Side-chain replacements in a nanobody modeled against a periplasmic divalent cation tolerance protein

The starting design was a 123-residue nanobody, and its target was a periplasmic divalent cation tolerance protein from Burkholderiaceae. All structures and binding outcomes below were predicted from models of the complex, not measured. Residues are numbered sequentially along each chain, without an antibody numbering scheme.

Target: MVVVLMLTTVPDAATAAALADGALGARLAACVSELGAIKSRYHWQGKVETADEIQLLFKTSAVRALELERFIVAHHPYDTPEILSWQATASDAYGQWVAGETQRLFHV

Starting design: QVQLQESGGGLVQAGGSLRVSCAASGRLDEFYLVAWFRQAPGKEREFLAAMFWDDLTSYGDSVRGRFTISRDYAKNSVDLQLDGLRPEDTAVYYCAAREKRDSPHPPGTYYYWGQGTQVTVSS

Structure prediction before any mutation:
Amino acid sequence: MVVVLMLTTVPDAATAAALADGALGARLAACVSELGAIKSRYHWQGKVETADEIQLLFKTSAVRALELERFIVAHHPYDTPEILSWQATASDAYGQWVAGETQRLFHV
Amino acid sequence: QVQLQESGGGLVQAGGSLRVSCAASGRLDEFYLVAWFRQAPGKEREFLAAMFWDDLTSYGDSVRGRFTISRDYAKNSVDLQLDGLRPEDTAVYYCAAREKRDSPHPPGTYYYWGQGTQVTVSS
Repeated sequence: MVVVLMLTTVPDAATAAALADGALGARLAACVSELGAIKSRYHWQGKVETADEIQLLFKTSAVRALELERFIVAHHPYDTPEILSWQATASDAYGQWVAGETQRLFHV
Repeated sequence: QVQLQESGGGLVQAGGSLRVSCAASGRLDEFYLVAWFRQAPGKEREFLAAMFWDDLTSYGDSVRGRFTISRDYAKNSVDLQLDGLRPEDTAVYYCAAREKRDSPHPPGTYYYWGQGTQVTVSS
């Protein structure tokens, strides 16, 4: 089965918790793995800068991936956040679990 | 310049409750995110809870289920209800607010910080 992996990088624990809790609560992801603290080096305004960040990996279904991306953009502290996604082949049991946990919530 | 003020700290017995409040010189709902942290002596600052401009909330693992963040529009405050307090919750509690940044990888955290309110939990 196919699952979608989505990676983003956030500046602190408050943002990491908010994105994970929000994505899980809205069933936009089945699992969010906090991969841990990283040091990023990047080009910005003609210099190479350094930042301490936290990397998050979201695991979702193909049908929810676009909504997950939009949720991350809306709640990300950066105007141009790093959001990278790709499809992965999952075992049938895991893929079925991901599809089941990411079904849309229907509330009035 | 934005100034944040915490209130509601104090001494409470184990198992008790307190509500700490964060107010600002401007409207708190205009910030991208308002968050609560704490710092005990000899420990690093710990994230507790956050409230986004759209009332999305999140919690740190150590306090999930015990603490509740909420916005009070009438008081222009973001409050943290502290329930089931234990001596290990003794700390200075800080409110912080941040604006959105235009860098894809901004250096460090860009928060406006309050001065803190002491919460002491006796056994």

The nanobody's CDR2 lay across two target helices, with Phe52 against target Ala18 and His75, and Asp54 hydrogen-bonded to His75. Tyr32 of CDR1 reached the target backbone at His75 and His76. From the framework, Phe47 covered target Ala13, Ala14 and Ala17, while Arg64 formed a salt bridge with Asp21. CDR3 extended from target Asp12 to Tyr42, Trp44, Pro77 and Tyr78. Each trial modified, and was compared with, the best design so far, termed the reference.

1. T109R was predicted to weaken binding. Thr109 of CDR3 had only grazed target Pro11 and Asp12. Arginine might have complemented the aspartate, but the variant could not be placed reliably on the target, so the cause remained unknown. The starting design stayed the reference.

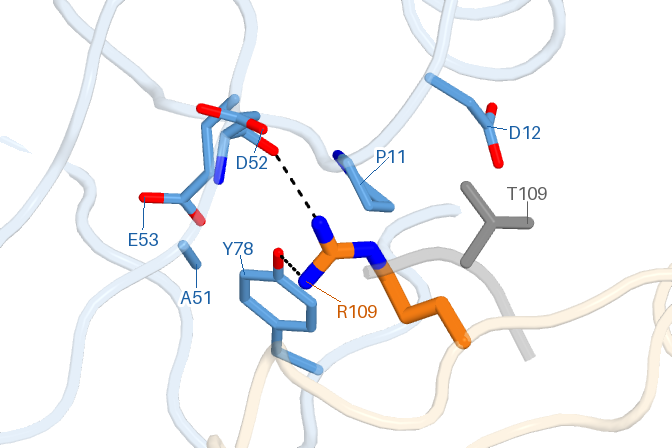
T109R near target Pro11 and Asp12, with the old side chain gray, the new one orange and target residues blue. Each close-up shows one of several predicted models, with close polar atoms joined by dashes; the text follows the consensus of the predictions, so the two can differ.

2. Y32F+D102A left predicted binding essentially unchanged. Phe32 gave up the tyrosine's hydrogen bonding to the target backbone but lay against His75, His76 and Pro77, suggesting that the hydroxyl was dispensable. In CDR3, Ala102 sat closer to target Asp79 than the like-charged aspartate had. Neither replacement was kept.

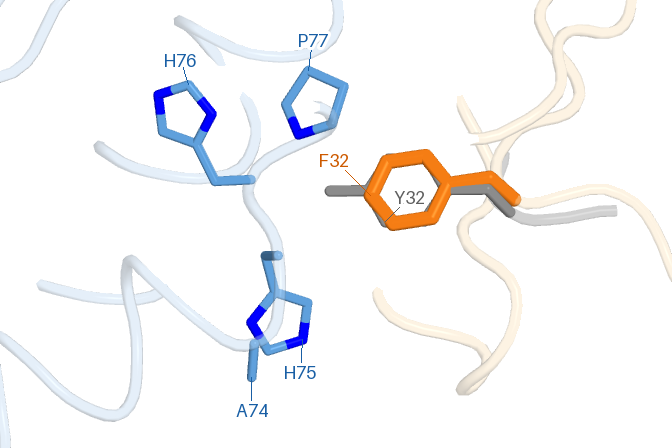
Y32F beside target His75, His76 and Pro77.

3. D54P+P107F weakened binding in the prediction and was discarded. Proline could not reproduce the hydrogen bond from Asp54 to target His75, and phenylalanine added bulk where Pro107 of CDR3 had skimmed target Tyr42, Thr50 and Ala51. No dependable model of the complex emerged, and the loss could not be assigned to either replacement.

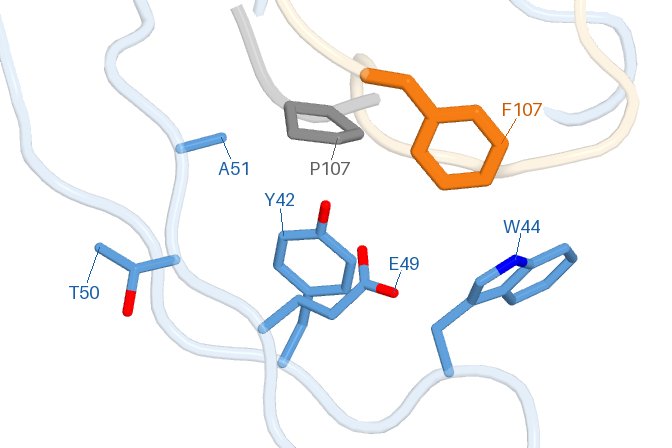
P107F near target Tyr42, Thr50 and Ala51.

4. S58G was predicted to strengthen binding and became the reference. Ser58 of CDR2 had pressed against target Ala17, Ala18 and Asp21, hydrogen-bonding to the Ala18 backbone, whereas glycine made only faint contact. Binder His105 and Pro106 also lost contact with target Tyr42 and Tyr78, respectively. These losses did not explain the gain, although removing the side chain may have relieved crowding against the helix.

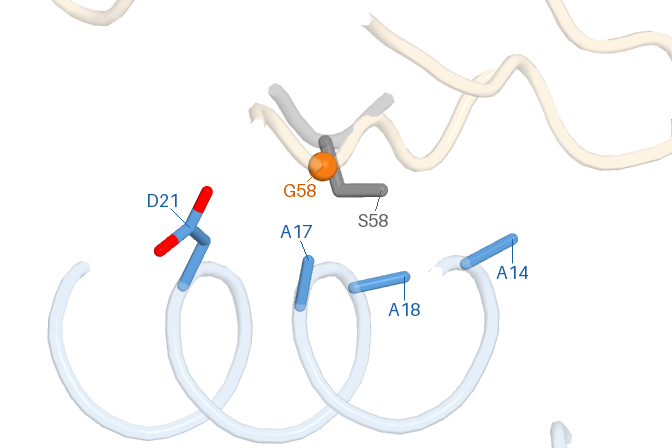
S58G facing target Ala17, Ala18 and Asp21.

5. R98L+P107S made no appreciable difference to predicted binding and was not retained. Leucine removed the salt bridge from Arg98 of CDR3 to target Asp12, and Ser107 lost the contact that proline made with target Pro11 in this reference. New interactions may have compensated: binder Leu56 met target Gly22, Ser103 met Trp44, and Arg101 formed a backbone hydrogen bond with Asp79.

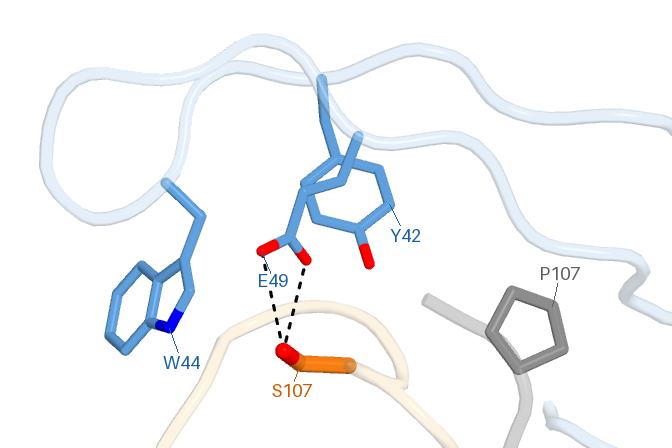
P107S near target Tyr42, Trp44 and Glu49, with the old binder superimposed on the new pose.

6. R101A+P104K strengthened predicted binding, and both CDR3 replacements were carried forward. Position 101 remained in marginal contact with target Pro77 and Asp79, and Lys104 rested against target Trp44 as proline had. Lysine can lay its aliphatic chain and positive charge over an aromatic ring, but the contacts offered no clear explanation, and neither replacement could be credited alone.

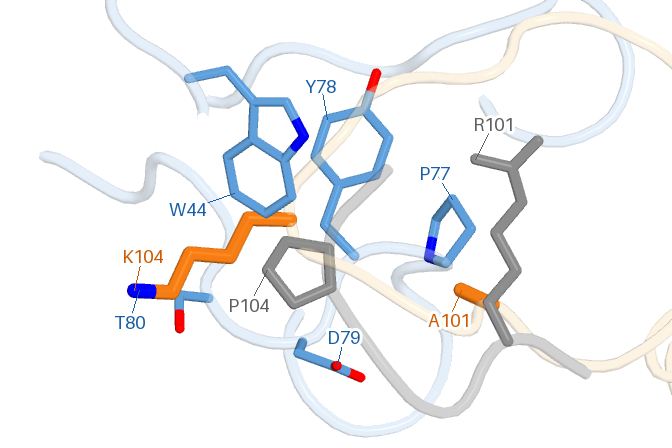
R101A+P104K alongside target Trp44, Pro77 and Asp79.

7. F52L was predicted to strengthen binding greatly and entered the reference. Leucine occupied the same CDR2 site as phenylalanine, against target Ala18 and His75. Elsewhere, binder Arg98 gained contact with target Pro11, while Ala101 formed a backbone hydrogen bond with Pro77 and settled against Tyr78. The smaller hydrophobic side chain probably fitted the helical surface better, allowing CDR3 to seat more closely.

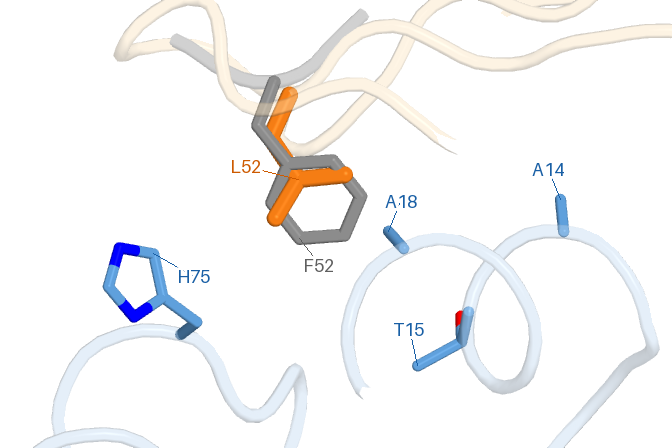
F52L beside target Ala18 and His75.

8. With D102P, predicted binding stayed about level, and the reference was unchanged. Like aspartate, proline only brushed target Asp79, while neighboring binder Ala101 lost its backbone hydrogen bond to target Pro77. Removing this peripheral negative charge apparently offered no net benefit.

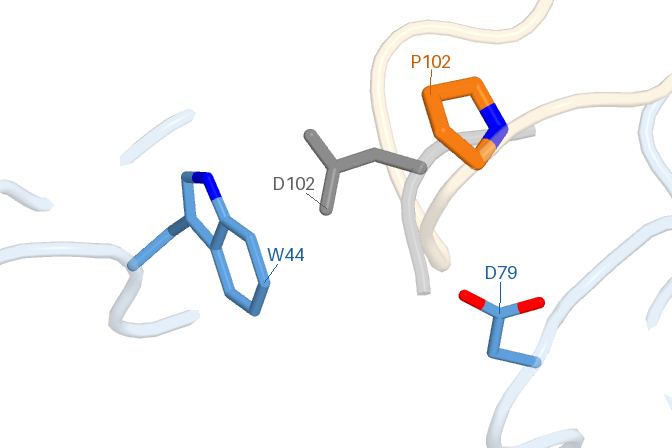
D102P near target Trp44 and Asp79.

9. Y32H+D102P also had little effect on predicted binding and was set aside. His32, being aromatic and polar like tyrosine, preserved the hydrogen bond to the target His75 backbone and the contact with Pro77, though not that with His76. Pro102 again remained peripheral. Binder Thr109 took over from Arg98 against target Pro11, and Pro106 lost contact with Tyr42.

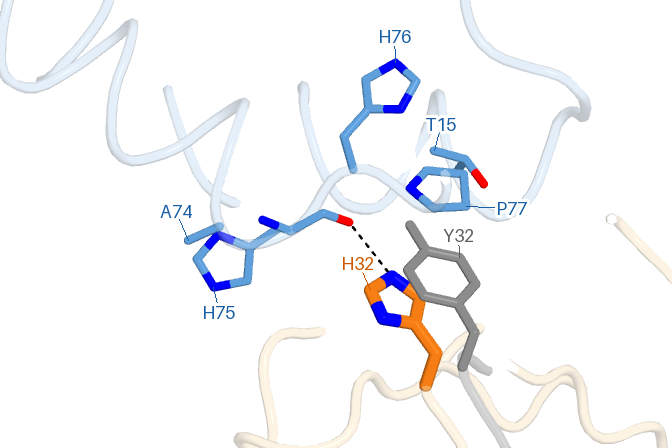
Y32H beside target His75, His76 and Pro77.

10. L56I was predicted to be neutral and was not adopted. Leu56 of CDR2 had touched target Ala18, Phe71 and His75, and isoleucine retained Phe71 and His75. This patch seemed to accept either branching pattern in an aliphatic side chain.

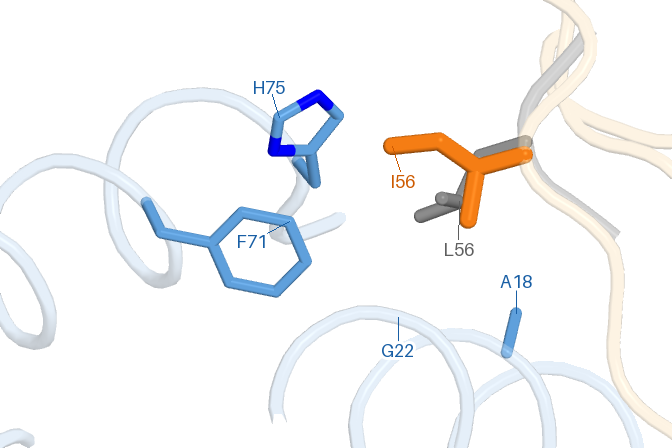
L56I among target Ala18, Phe71 and His75.

11. Predicted binding hardly moved with H105S, so the reference stood. His105 of CDR3 had rested on target Trp44, which the shorter serine scarcely reached. Binder Ala101 also lost its interactions with target Pro77 and Tyr78, implying that these CDR3 contacts were not essential.

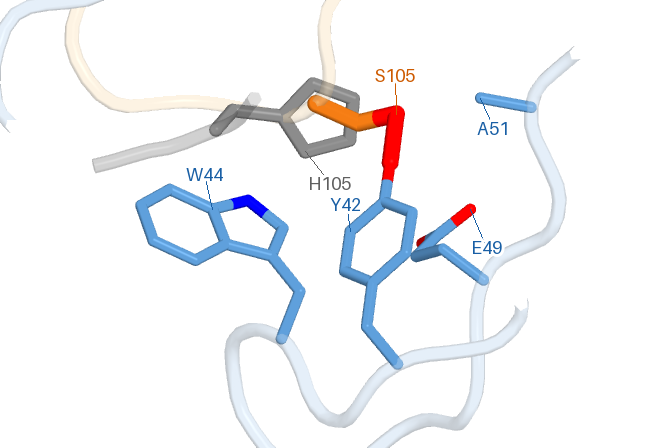
H105S near target Tyr42 and Trp44.

12. P107Y neither strengthened nor weakened predicted binding appreciably and was dropped. Tyrosine kept proline's contacts with target Tyr42 and Ala51 and extended to Glu53 and Tyr78. However, binder Lys104 came away from target Trp44 and Pro106 from Tyr42, so the larger ring appeared merely to redistribute the loop's contacts.

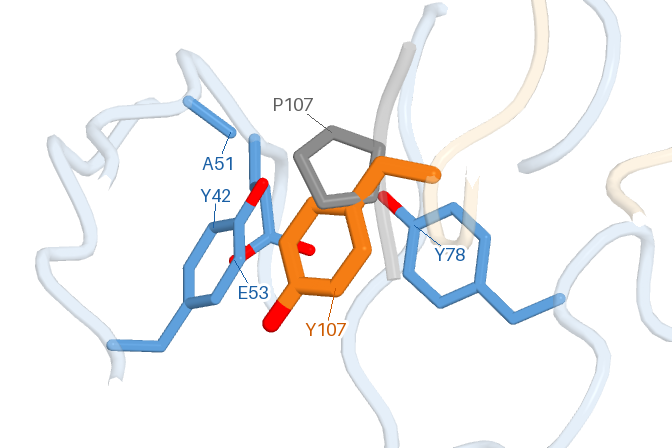
P107Y among target Tyr42, Ala51, Glu53 and Tyr78.

13. G58W was predicted to weaken binding severely, and glycine was retained. Gly58 had sat just within reach of target Ala17, Ala18 and Asp21, whereas the tryptophan variant yielded no trustworthy binding arrangement. Together with the advantage of glycine over serine, this suggested very little room against the helix.

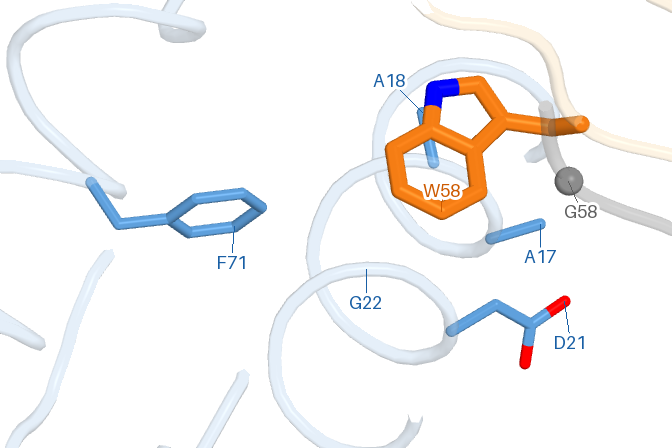
G58W facing target Ala17, Ala18 and Asp21.

14. Y32N+Y59D weakened predicted binding and was rejected. Asn32 lost the hydrogen bond to target His75 and the contact with His76, and only skimmed Pro77. Asp59 of CDR2 kept the backbone hydrogen bond to target Asp21 but brought a like charge close to it. Binder Trp53 gained contact with target Ala74, and Arg98 exchanged its Pro11 contact for a hydrogen bond to Thr15, while Tyr111 loosened against Asp12. Loss of the ring at position 32, repulsion at position 59, or both could have been responsible.

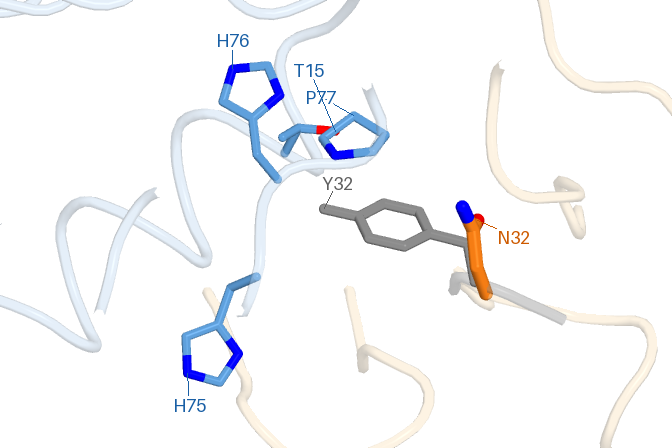
Y32N beside target His75, His76 and Pro77.

15. K100N produced no clear change in predicted binding and was not kept. Lys100 of CDR3 had only slight contact with target Pro77 and Asp79, and asparagine only with Pro77, so the charge probably contributed little. The loss of binder Trp53's contact with target His75 and of Ala101's hydrogen bond to Pro77 carried no evident cost.

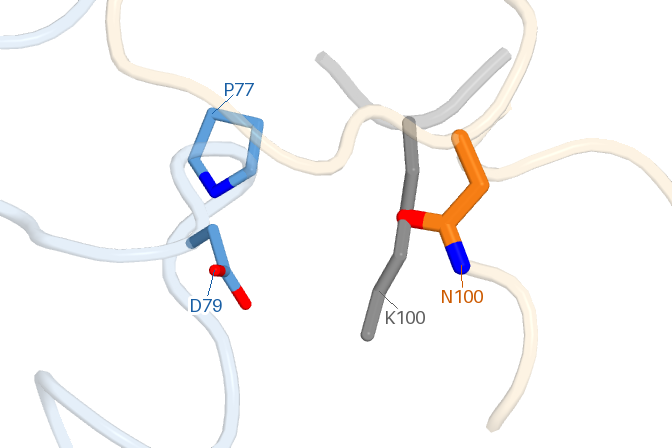
K100N near target Pro77 and Asp79.

16. K104R was predicted to leave binding much as it was, and lysine was retained. Arginine lay against target Trp44 just as lysine had, consistent with either long, cationic side chain suiting the indole ring.

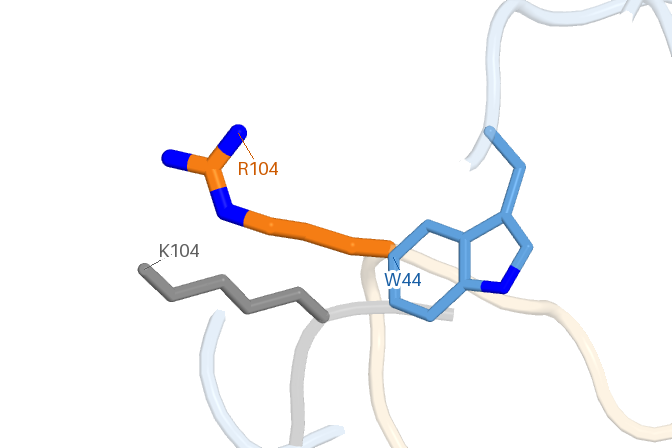
K104R beside target Trp44.

The best design overall was that of trial 7, carrying F52L+S58G+R101A+P104K. It was predicted to bind far more strongly than the starting design, and its interface was modeled with confidence.

Final design: QVQLQESGGGLVQAGGSLRVSCAASGRLDEFYLVAWFRQAPGKEREFLAAMLWDDLTGYGDSVRGRFTISRDYAKNSVDLQLDGLRPEDTAVYYCAAREKADSKHPPGTYYYWGQGTQVTVSS

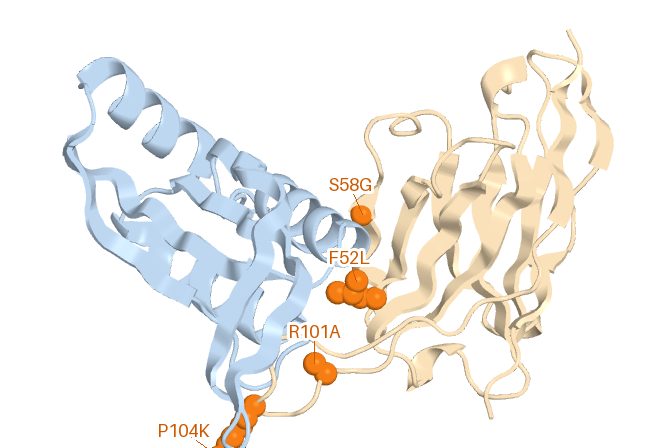
The final complex, with the target pale blue, the binder pale orange and side chains that differ from the start shown as orange spheres.

The predictions favored a close fit to the target helices bearing Ala18 and His75, with leucine rather than phenylalanine at binder position 52, glycine at 58, and leucine or isoleucine at 56. Binder Phe47, Leu33 and Ala50 covered target Ala14, while Asp54 hydrogen-bonded to His75 and Arg64 paired with Asp21, although none was tested alone. At position 32, an aromatic ring against target Pro77 appeared more important than the hydroxyl. In CDR3, the favored design combined Arg98 and Tyr111 at target Asp12, Ala101 at Pro77 and Tyr78, and a long cationic residue at 104 against Trp44. Positions 100, 102, 105 and 107 tolerated replacements without predicted gain. The predictions argued most firmly against bulk at 58, and also against arginine at 109. Proline at 54, phenylalanine at 107, asparagine at 32 and aspartate at 59 were disfavored less certainly, because each was tested only as part of a pair.